# Replacements in a minibinder against nucleoredoxin

The target is nucleoredoxin from Cacopsylla melanoneura.

Target sequence: MSINSPICTSSPKISNIDQSVELLSSVSKFDLGGRCSRNGQERITFHTLTSSCQVLGLYFSAHWCPPCKAFTPQLIETYWTLKEEGRQFEIIFISSDRSETSYQTYLNCMPWLSIPYNHSTTRSSLATLYNIQGIPSLVLLSCKEKKNSKF

Starting binder: QRRRRLELYELDIELGPGEITIHFHGFPFFEDEDDDERRRRRQRIVIFLVKLILDFMEGEDEGDDDGAERLKELARQFNEIWREEIRRNQ

A model of the two together, with the target as the first chain:
Amino acid sequence: MSINSPICTSSPKISNIDQSVELLSSVSKFDLGGRCSRNGQERITFHTLTSSCQVLGLYFSAHWCPPCKAFTPQLIETYWTLKEEGRQFEIIFISSDRSETSYQTYLNCMPWLSIPYNHSTTRSSLATLYNIQGIPSLVLLSCKEKKNSKF
Amino acid sequence: QRRRRLELYELDIELGPGEITIHFHGFPFFEDEDDDERRRRRQRIVIFLVKLILDFMEGEDEGDDDGAERLKELARQFNEIWREEIRRNQ
């Protein structure tokens, strides 16, 4: 099935990556983490993000989750270590927070991008696609070969 | 009364075409985090794990069954490291 075909709920032939591309491409502007070094006036879209990305991390997390609050600082250190080494590794936070305020408070600690909180259908669709049963969860997607097709 | 399974600090890795999902079923947070040596040790373990996975994904033409089995073995080794770290902090 091509990427332009409707997504079927029974026995889908579209890869998880292709479905992720559709969902993430629908986000017109990603939110910036409070510790993100990007210019706050810069509009970041999925295409802009993947133009220099070899691996994309989808980070499912929430501020109310104690294991997540323990893991996030470790992921932040990992993120900067890999960026300093020149690795093309980007992260998109996908919140399971229960309010906009909780989401913004948590995002303010992060150096990466996020799906806006009010894009709840996109966030839940990605969680379902990757069968996220608990948080924290980190999905790593290869952009390398998909830059020639979809990323 | 229902018996509860103790939830361990465990890494669970799921593999798919061009994707790897990492589940952390508990991530230790210790009251003595002002011990910089322990904190840096945990950070090095997480960094090492993510680097190893990224190296695997960047060499994706080696994503045969042998590569998948090596990642499953990595998950087992990582879980042993975490169990030992937890024992040290008790």

Nothing here is measured in a lab: every structure is computed, and every effect is judged from a predicted interface.

## The binder's third strand and first helix

We begin with E19A/I20V. On the binder's third strand, Glu19 hydrogen-bonds to target Asn16 and lies against Tyr130, while Ile20 pairs its backbone with target Leu140. Owing to these replacements, the complex is predicted to strengthen, and this becomes the parent sequence. Ala19 only grazes the target, and Val20 keeps the backbone bond. Valine suits a strand, but the contacts do not explain the gain.

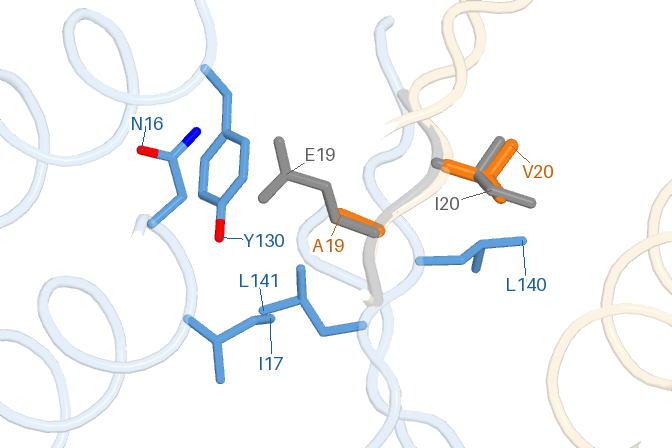
E19A/I20V near target Asn16, Tyr130 and Leu140, with old side chains gray, new ones orange and target residues blue. Throughout, dashed lines are the polar contacts of just the one model drawn; some don't hold up in repeat predictions, and the text doesn't count them.

Next comes F24Y/I47G. Phe24, on that strand, rests on target Phe71, and Ile47, in the first helix, on target Thr78 and Thr81. Predicted affinity improves over the parent sequence, so we keep both. Tyr24 touches target Pro67, Phe71 and Pro136, while Gly47 has no steady contact. The binder shifts, settling Val20 and Ile22 against target Leu140. This added nonpolar packing may help, though either replacement could be responsible.

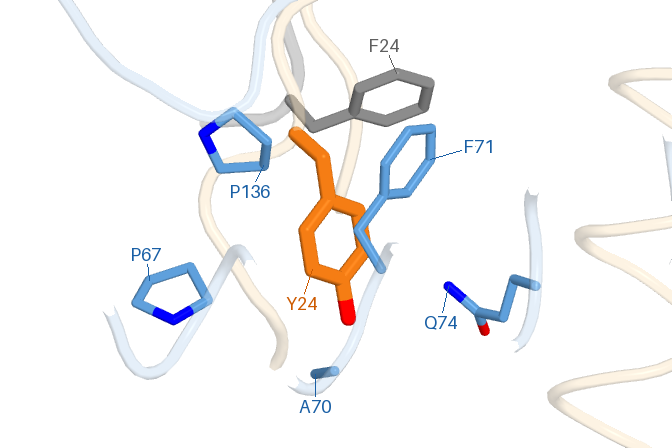
F24Y beside target Pro67, Phe71 and Pro136.

## The helix end and the following loop

In E58S/D61I, Glu58 has no steady partner at the helix end, and Asp61, in the loop, merely brushes target Lys146 and Lys147. Our model estimates that the pair boosts binding, and both join the parent sequence. Neither new residue holds a contact, so the reason for the gain is unclear.

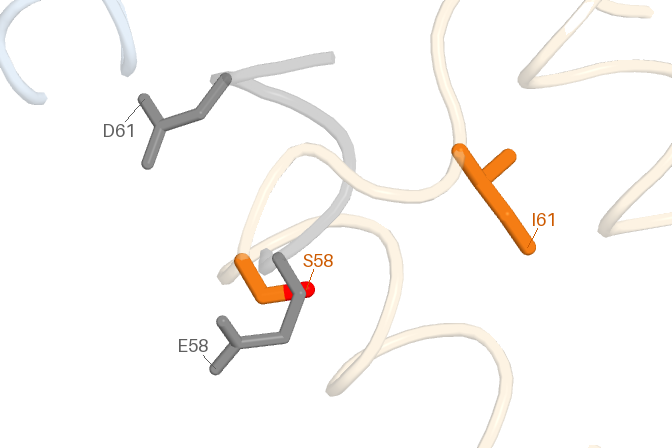
D61I/E58S, with the old binder laid onto the new pose and no target residue close enough to draw.

## Position 23 and the helix face

Now take H23V/L54I. His23, on the strand, lies against target Gly134 and Ile135 and hydrogen-bonds to Ser137 and the Pro136 backbone. Leu54, in the helix, touches target Leu82 and Arg87. Should the binder carry this pair, its affinity is expected to fall sharply, so the parent sequence stays. Val23 cannot form side-chain hydrogen bonds and hardly reaches the target. Ile54 adds contacts with target Val55, Phe89 and Leu140, but the binder moves and its strand stops packing on Leu140, which may outweigh them.

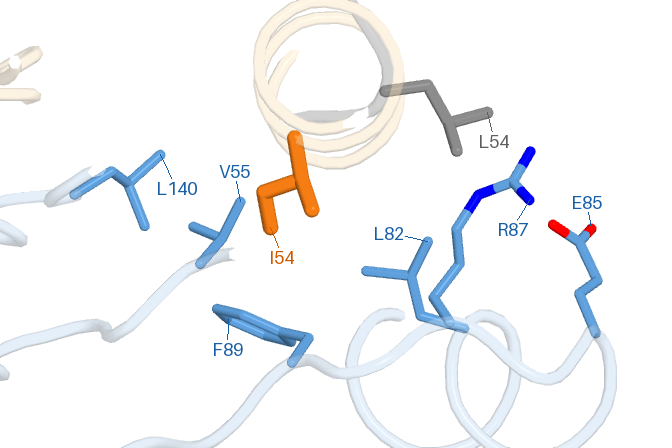
L54I among target Val55, Leu82, Arg87, Phe89 and Leu140.

H23T/I53S changes the same histidine along with Ile53, a helix residue nestled against target Leu82, Phe89 and Leu140. Upon these replacements, the modelled complex forms far less readily, and we discard them. Thr23 keeps just the bond to target Ser137, Ser53 scarcely meets Leu140, and the pose changes. A small polar side chain probably covers this hydrophobic patch poorly.

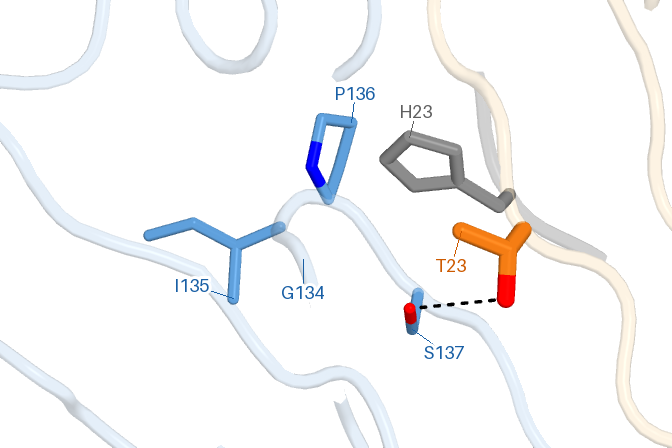
H23T beside target Gly134, Ile135, Pro136 and Ser137.

H23N/H25F pairs position 23 with loop residue His25, which only skims target Pro67. With this pair, the predicted complex stays about as stable as before, and the parent sequence stands. Asn23 bonds to target Ser137, Phe25 finds no lasting partner, and binder Tyr24 gains a hydrogen bond to target Gln74. Histidine thus seems dispensable here. Asn23 and Thr23 keep the same bond, which hints that Ser53 contributes to the previous loss.

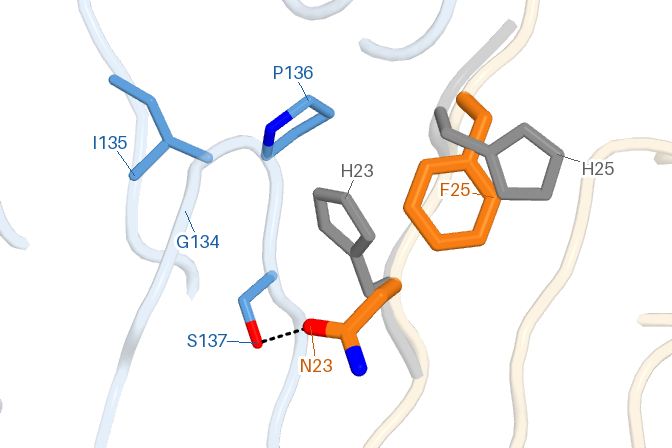
H23N/H25F near target Gly134, Ile135, Pro136 and Ser137.

## Loop glycines

In G18V/G59Y, Gly18 sits lightly against target Ile17 and Leu140 through Ser142, while Gly59 has no steady contact. Predicted affinity is greatly diminished versus the parent sequence, and both glycines stay. Val18 touches target Ile17 and Tyr59 makes a backbone hydrogen bond to target Lys146, but binder His23 loses its hold on target residues 134 to 136. Perhaps one of these loops needs the backbone freedom of glycine.

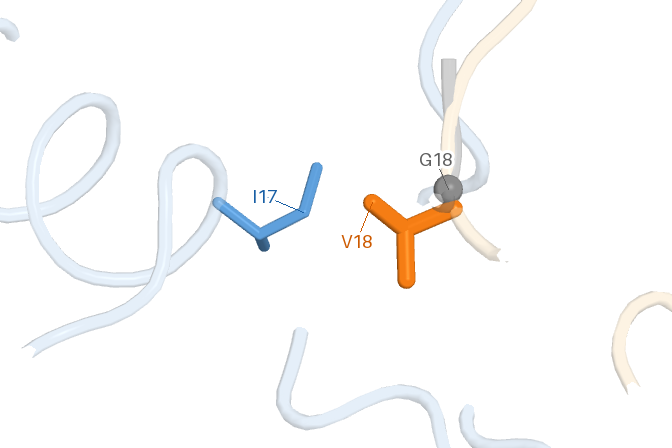
G18V next to target Ile17.

## Around target Phe71 and Leu140

Consider Y24S/V46L. Tyr24 spans target Pro67, Phe71 and Pro136, and helix residue Val46 touches target Gln74 and Glu77. Our model estimates that this candidate greatly diminishes binding, so we drop it. Ser24 retains the backbone bond to target Pro136 but reaches neither Pro67 nor Phe71. Leu46 lies on target Glu77 and Thr78 in a shifted pose. Losing the ring is a plausible cause, though not an isolated one.

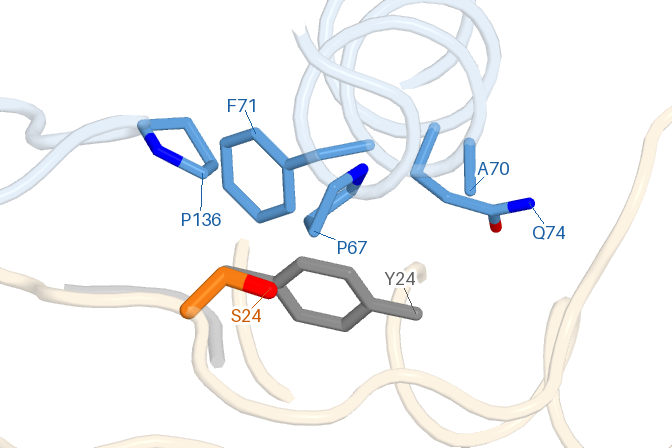
Y24S near target Pro67, Phe71 and Pro136.

I45S/I53W changes the helix, where Ile45 leans on target Gln74 and Ile53 covers the patch at target Leu82, Phe89 and Leu140. Should the binder carry both, its predicted affinity will drop steeply, and neither is kept. Ser45 loses contact, and Trp53 only grazes Leu140, perhaps too bulky to fit. The displaced binder gains salt bridges from Lys51 to target Glu85 and Asp55 to target Arg87, apparently too little to offset the lost packing.

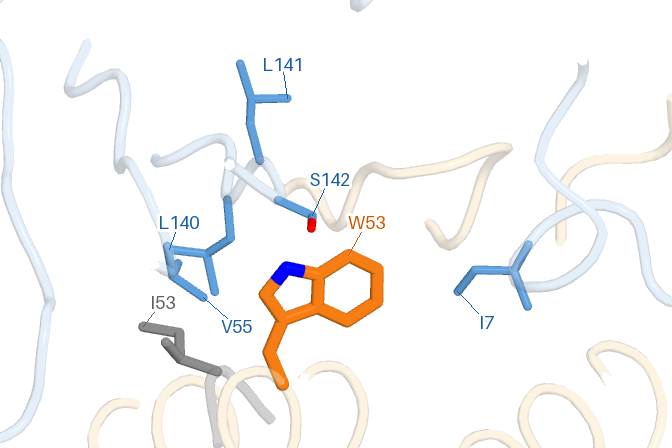
I53W near target Val55 and Leu140, with the old binder laid onto the new pose.

L49K/I53L revisits Ile53 together with Leu49, a helix residue resting on target Phe71 and Thr78. Upon this change, the complex is predicted to form much less readily, and the parent sequence stays. The model finds no reliable arrangement, so we cannot read new contacts. Burying a lysine charge beside Phe71 would be costly, although leucine's different branching at 53 may also matter.

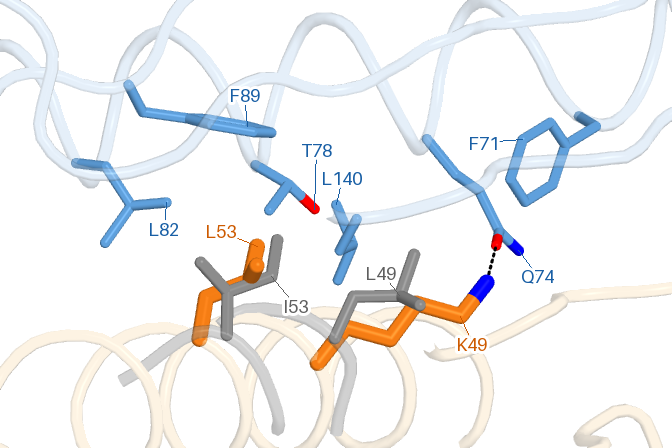
I53L/L49K with target Phe71, Thr78, Leu82, Phe89 and Leu140.

In L49I/L54I, we replace the leucine on target Phe71 and Thr78 and the one on target Leu82 and Arg87. Owing to this pair, the modelled complex weakens, and it is set aside. Ile49 makes no steady contact. Ile54 again reaches target Val55, Phe89 and Leu140, and again the binder shifts and Val20 leaves Leu140. Branching close to the backbone may suit these helix positions poorly.

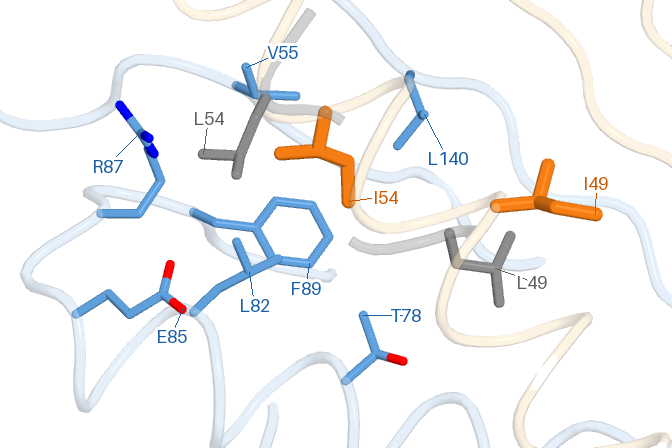
L54I/L49I with target Val55, Thr78, Leu82, Phe89 and Leu140.

V46I/F56M alters Val46, on target Gln74 and Glu77, and Phe56, whose ring lies over target Val55, Leu140, Leu141 and Ser142. Predicted affinity ends up far below that of the parent sequence, which we keep. The pose changes, Ile46 moves to target Phe71, and Met56 holds nothing steadily. A flexible chain probably cannot stand in for a flat ring on these target strands.

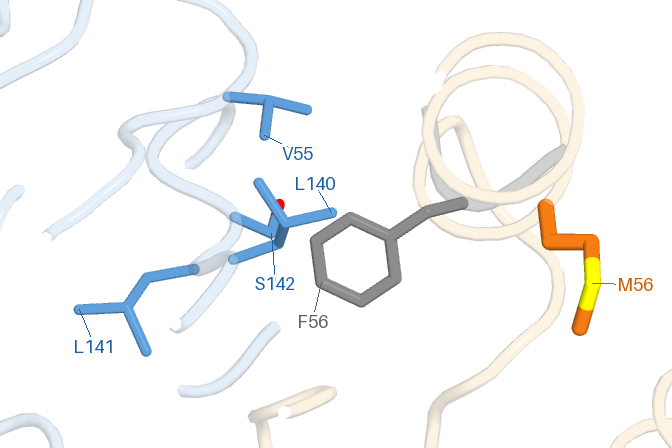
F56M beside target Val55, Leu140, Leu141 and Ser142.

Y24M/L49I changes Tyr24 and Leu49, both of which touch target Phe71. Our model estimates a large loss of binding, so neither carries forward. Met24 still meets target Phe71 and Pro136, and adds Ser137, but loses Pro67 and the backbone bond to Pro136. Ile49 only brushes target Thr78. As with serine, the result suggests that position 24 prefers a ring, though Ile49 may share the blame.

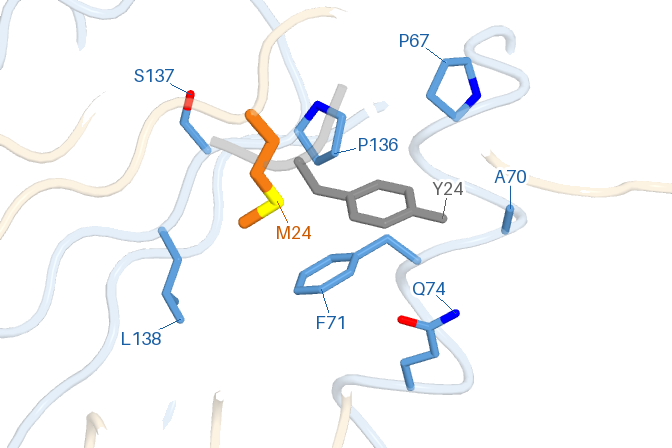
Y24M among target Pro67, Phe71, Pro136 and Ser137.

Now Q43R/L49M, both in the helix. Gln43 has no steady contact, and Leu49 sits on target Phe71 and Thr78. Should the binder carry these, its affinity is expected to rise, and they enter the parent sequence. Arg43 makes no steady contact either, while Met49 keeps both of leucine's partners. Elsewhere, binder Tyr24 gains target Gln74, and binder Phe27 and Pro28 gain target Pro66, though His23 loses its bond to target Ser137. Methionine, unbranched and uncharged, may let the surfaces settle together, but its effect cannot be separated from arginine's.

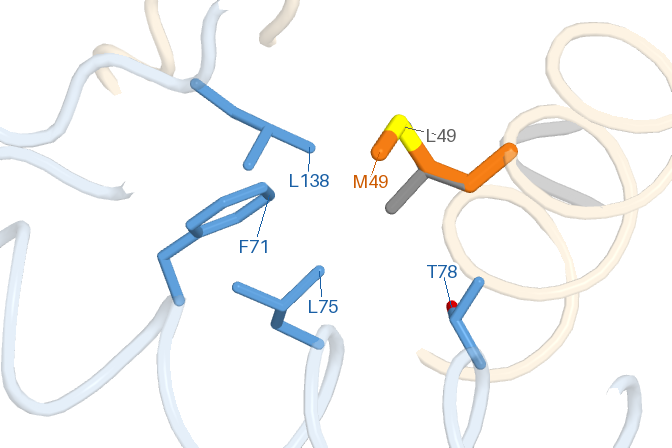
L49M beside target Phe71, Leu75, Thr78 and Leu138.

## Around target Arg87

In L54F/I61R, Leu54 touches target Leu82 and Arg87, and Ile61 has no steady partner. Upon these replacements, the predicted complex forms far less readily, so we keep the parent sequence. Phe54 retains Arg87 but loses Leu82, and Arg61 hydrogen-bonds to target Gln54. Binder Tyr24 and Phe27 give up their recently gained contacts. The ring may fit this site less well than leucine.

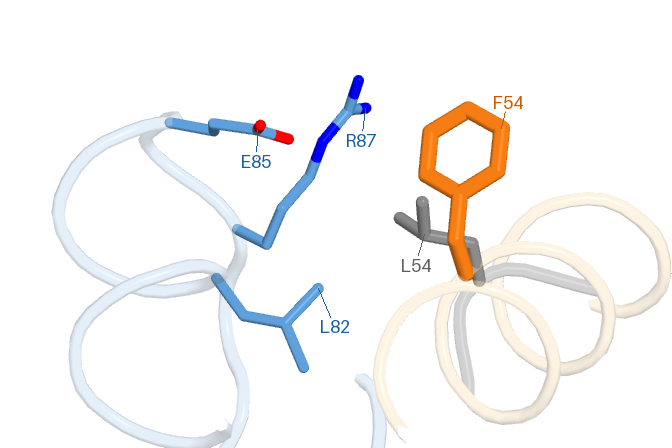
L54F near target Leu82, Glu85 and Arg87.

L54F/M57F combines that replacement with one at helix residue Met57, which lies on target Gln54, Val55, Arg87 and Phe89. Owing to this pair, the complex is predicted to weaken greatly, and it is dropped. Phe54 takes over Met57's partners, Phe57 moves toward target Leu140 through Ser142, and the binder's strand stops packing on Leu140. The rings appear to displace the helix. Both Phe54 candidates lose contact between that position and target Leu82, though neither tests it alone.

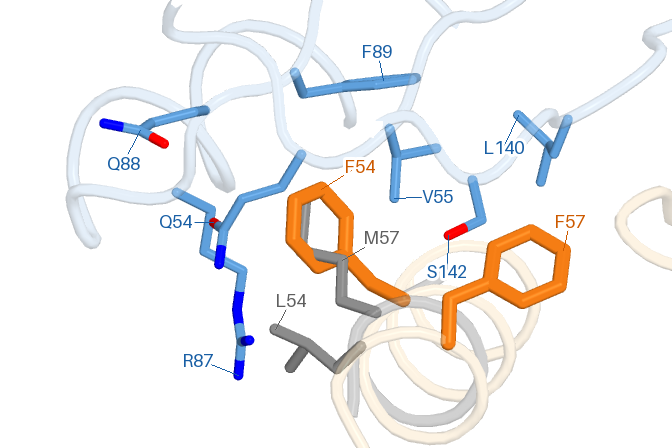
M57F/L54F with target Gln54, Val55, Arg87, Phe89, Leu140 and Ser142.

## What this target wants

The best design carries E19A/I20V/F24Y/Q43R/I47G/L49M/E58S/D61I. Its interface is confidently modelled, and it is predicted to bind far better than the starting binder.

Final binder: QRRRRLELYELDIELGPGAVTIHYHGFPFFEDEDDDERRRRRRRIVGFMVKLILDFMSGEIEGDDDGAERLKELARQFNEIWREEIRRNQ

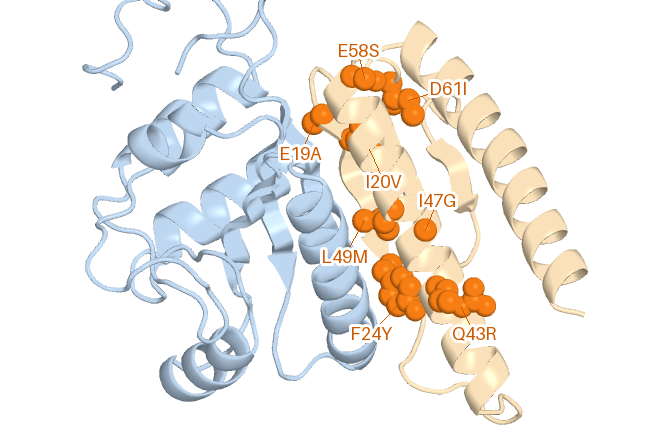
The final complex, with the target pale blue, the binder pale orange and side chains that differ from the start as orange spheres.

The predictions favor a binder strand whose backbone pairs with target Leu140, Leu138 and Pro136 through Val20, Ile22 and Tyr24. They favor nonpolar side chains at 20 and 22 and an aromatic ring at 24 against target Phe71. Position 23 accepts histidine or, alongside Phe25, asparagine. Binder Phe27 and Pro28 cover the region around target Pro66.

Along the helix, they favor closely fitted hydrophobic residues: methionine at 49 on target Phe71 and Thr78, isoleucine at 53 and leucine at 54 on target Leu82, phenylalanine at 56 on target Leu140, and methionine at 57 on target Val55 and Phe89. Binder Ile45, Val46 and Val50 line the target's helix, and Arg42 forms a salt bridge with target Glu77.

Because the replacements come in pairs, the cautions are inferences. The predictions argue against lysine or isoleucine at 49, changing the size or branching of 53 and 54, losing the ring at 24 or 56, and replacing both loop glycines, 18 and 59. New contacts elsewhere do not appear to repay a shift that takes the binder's strand side chains off target Leu140.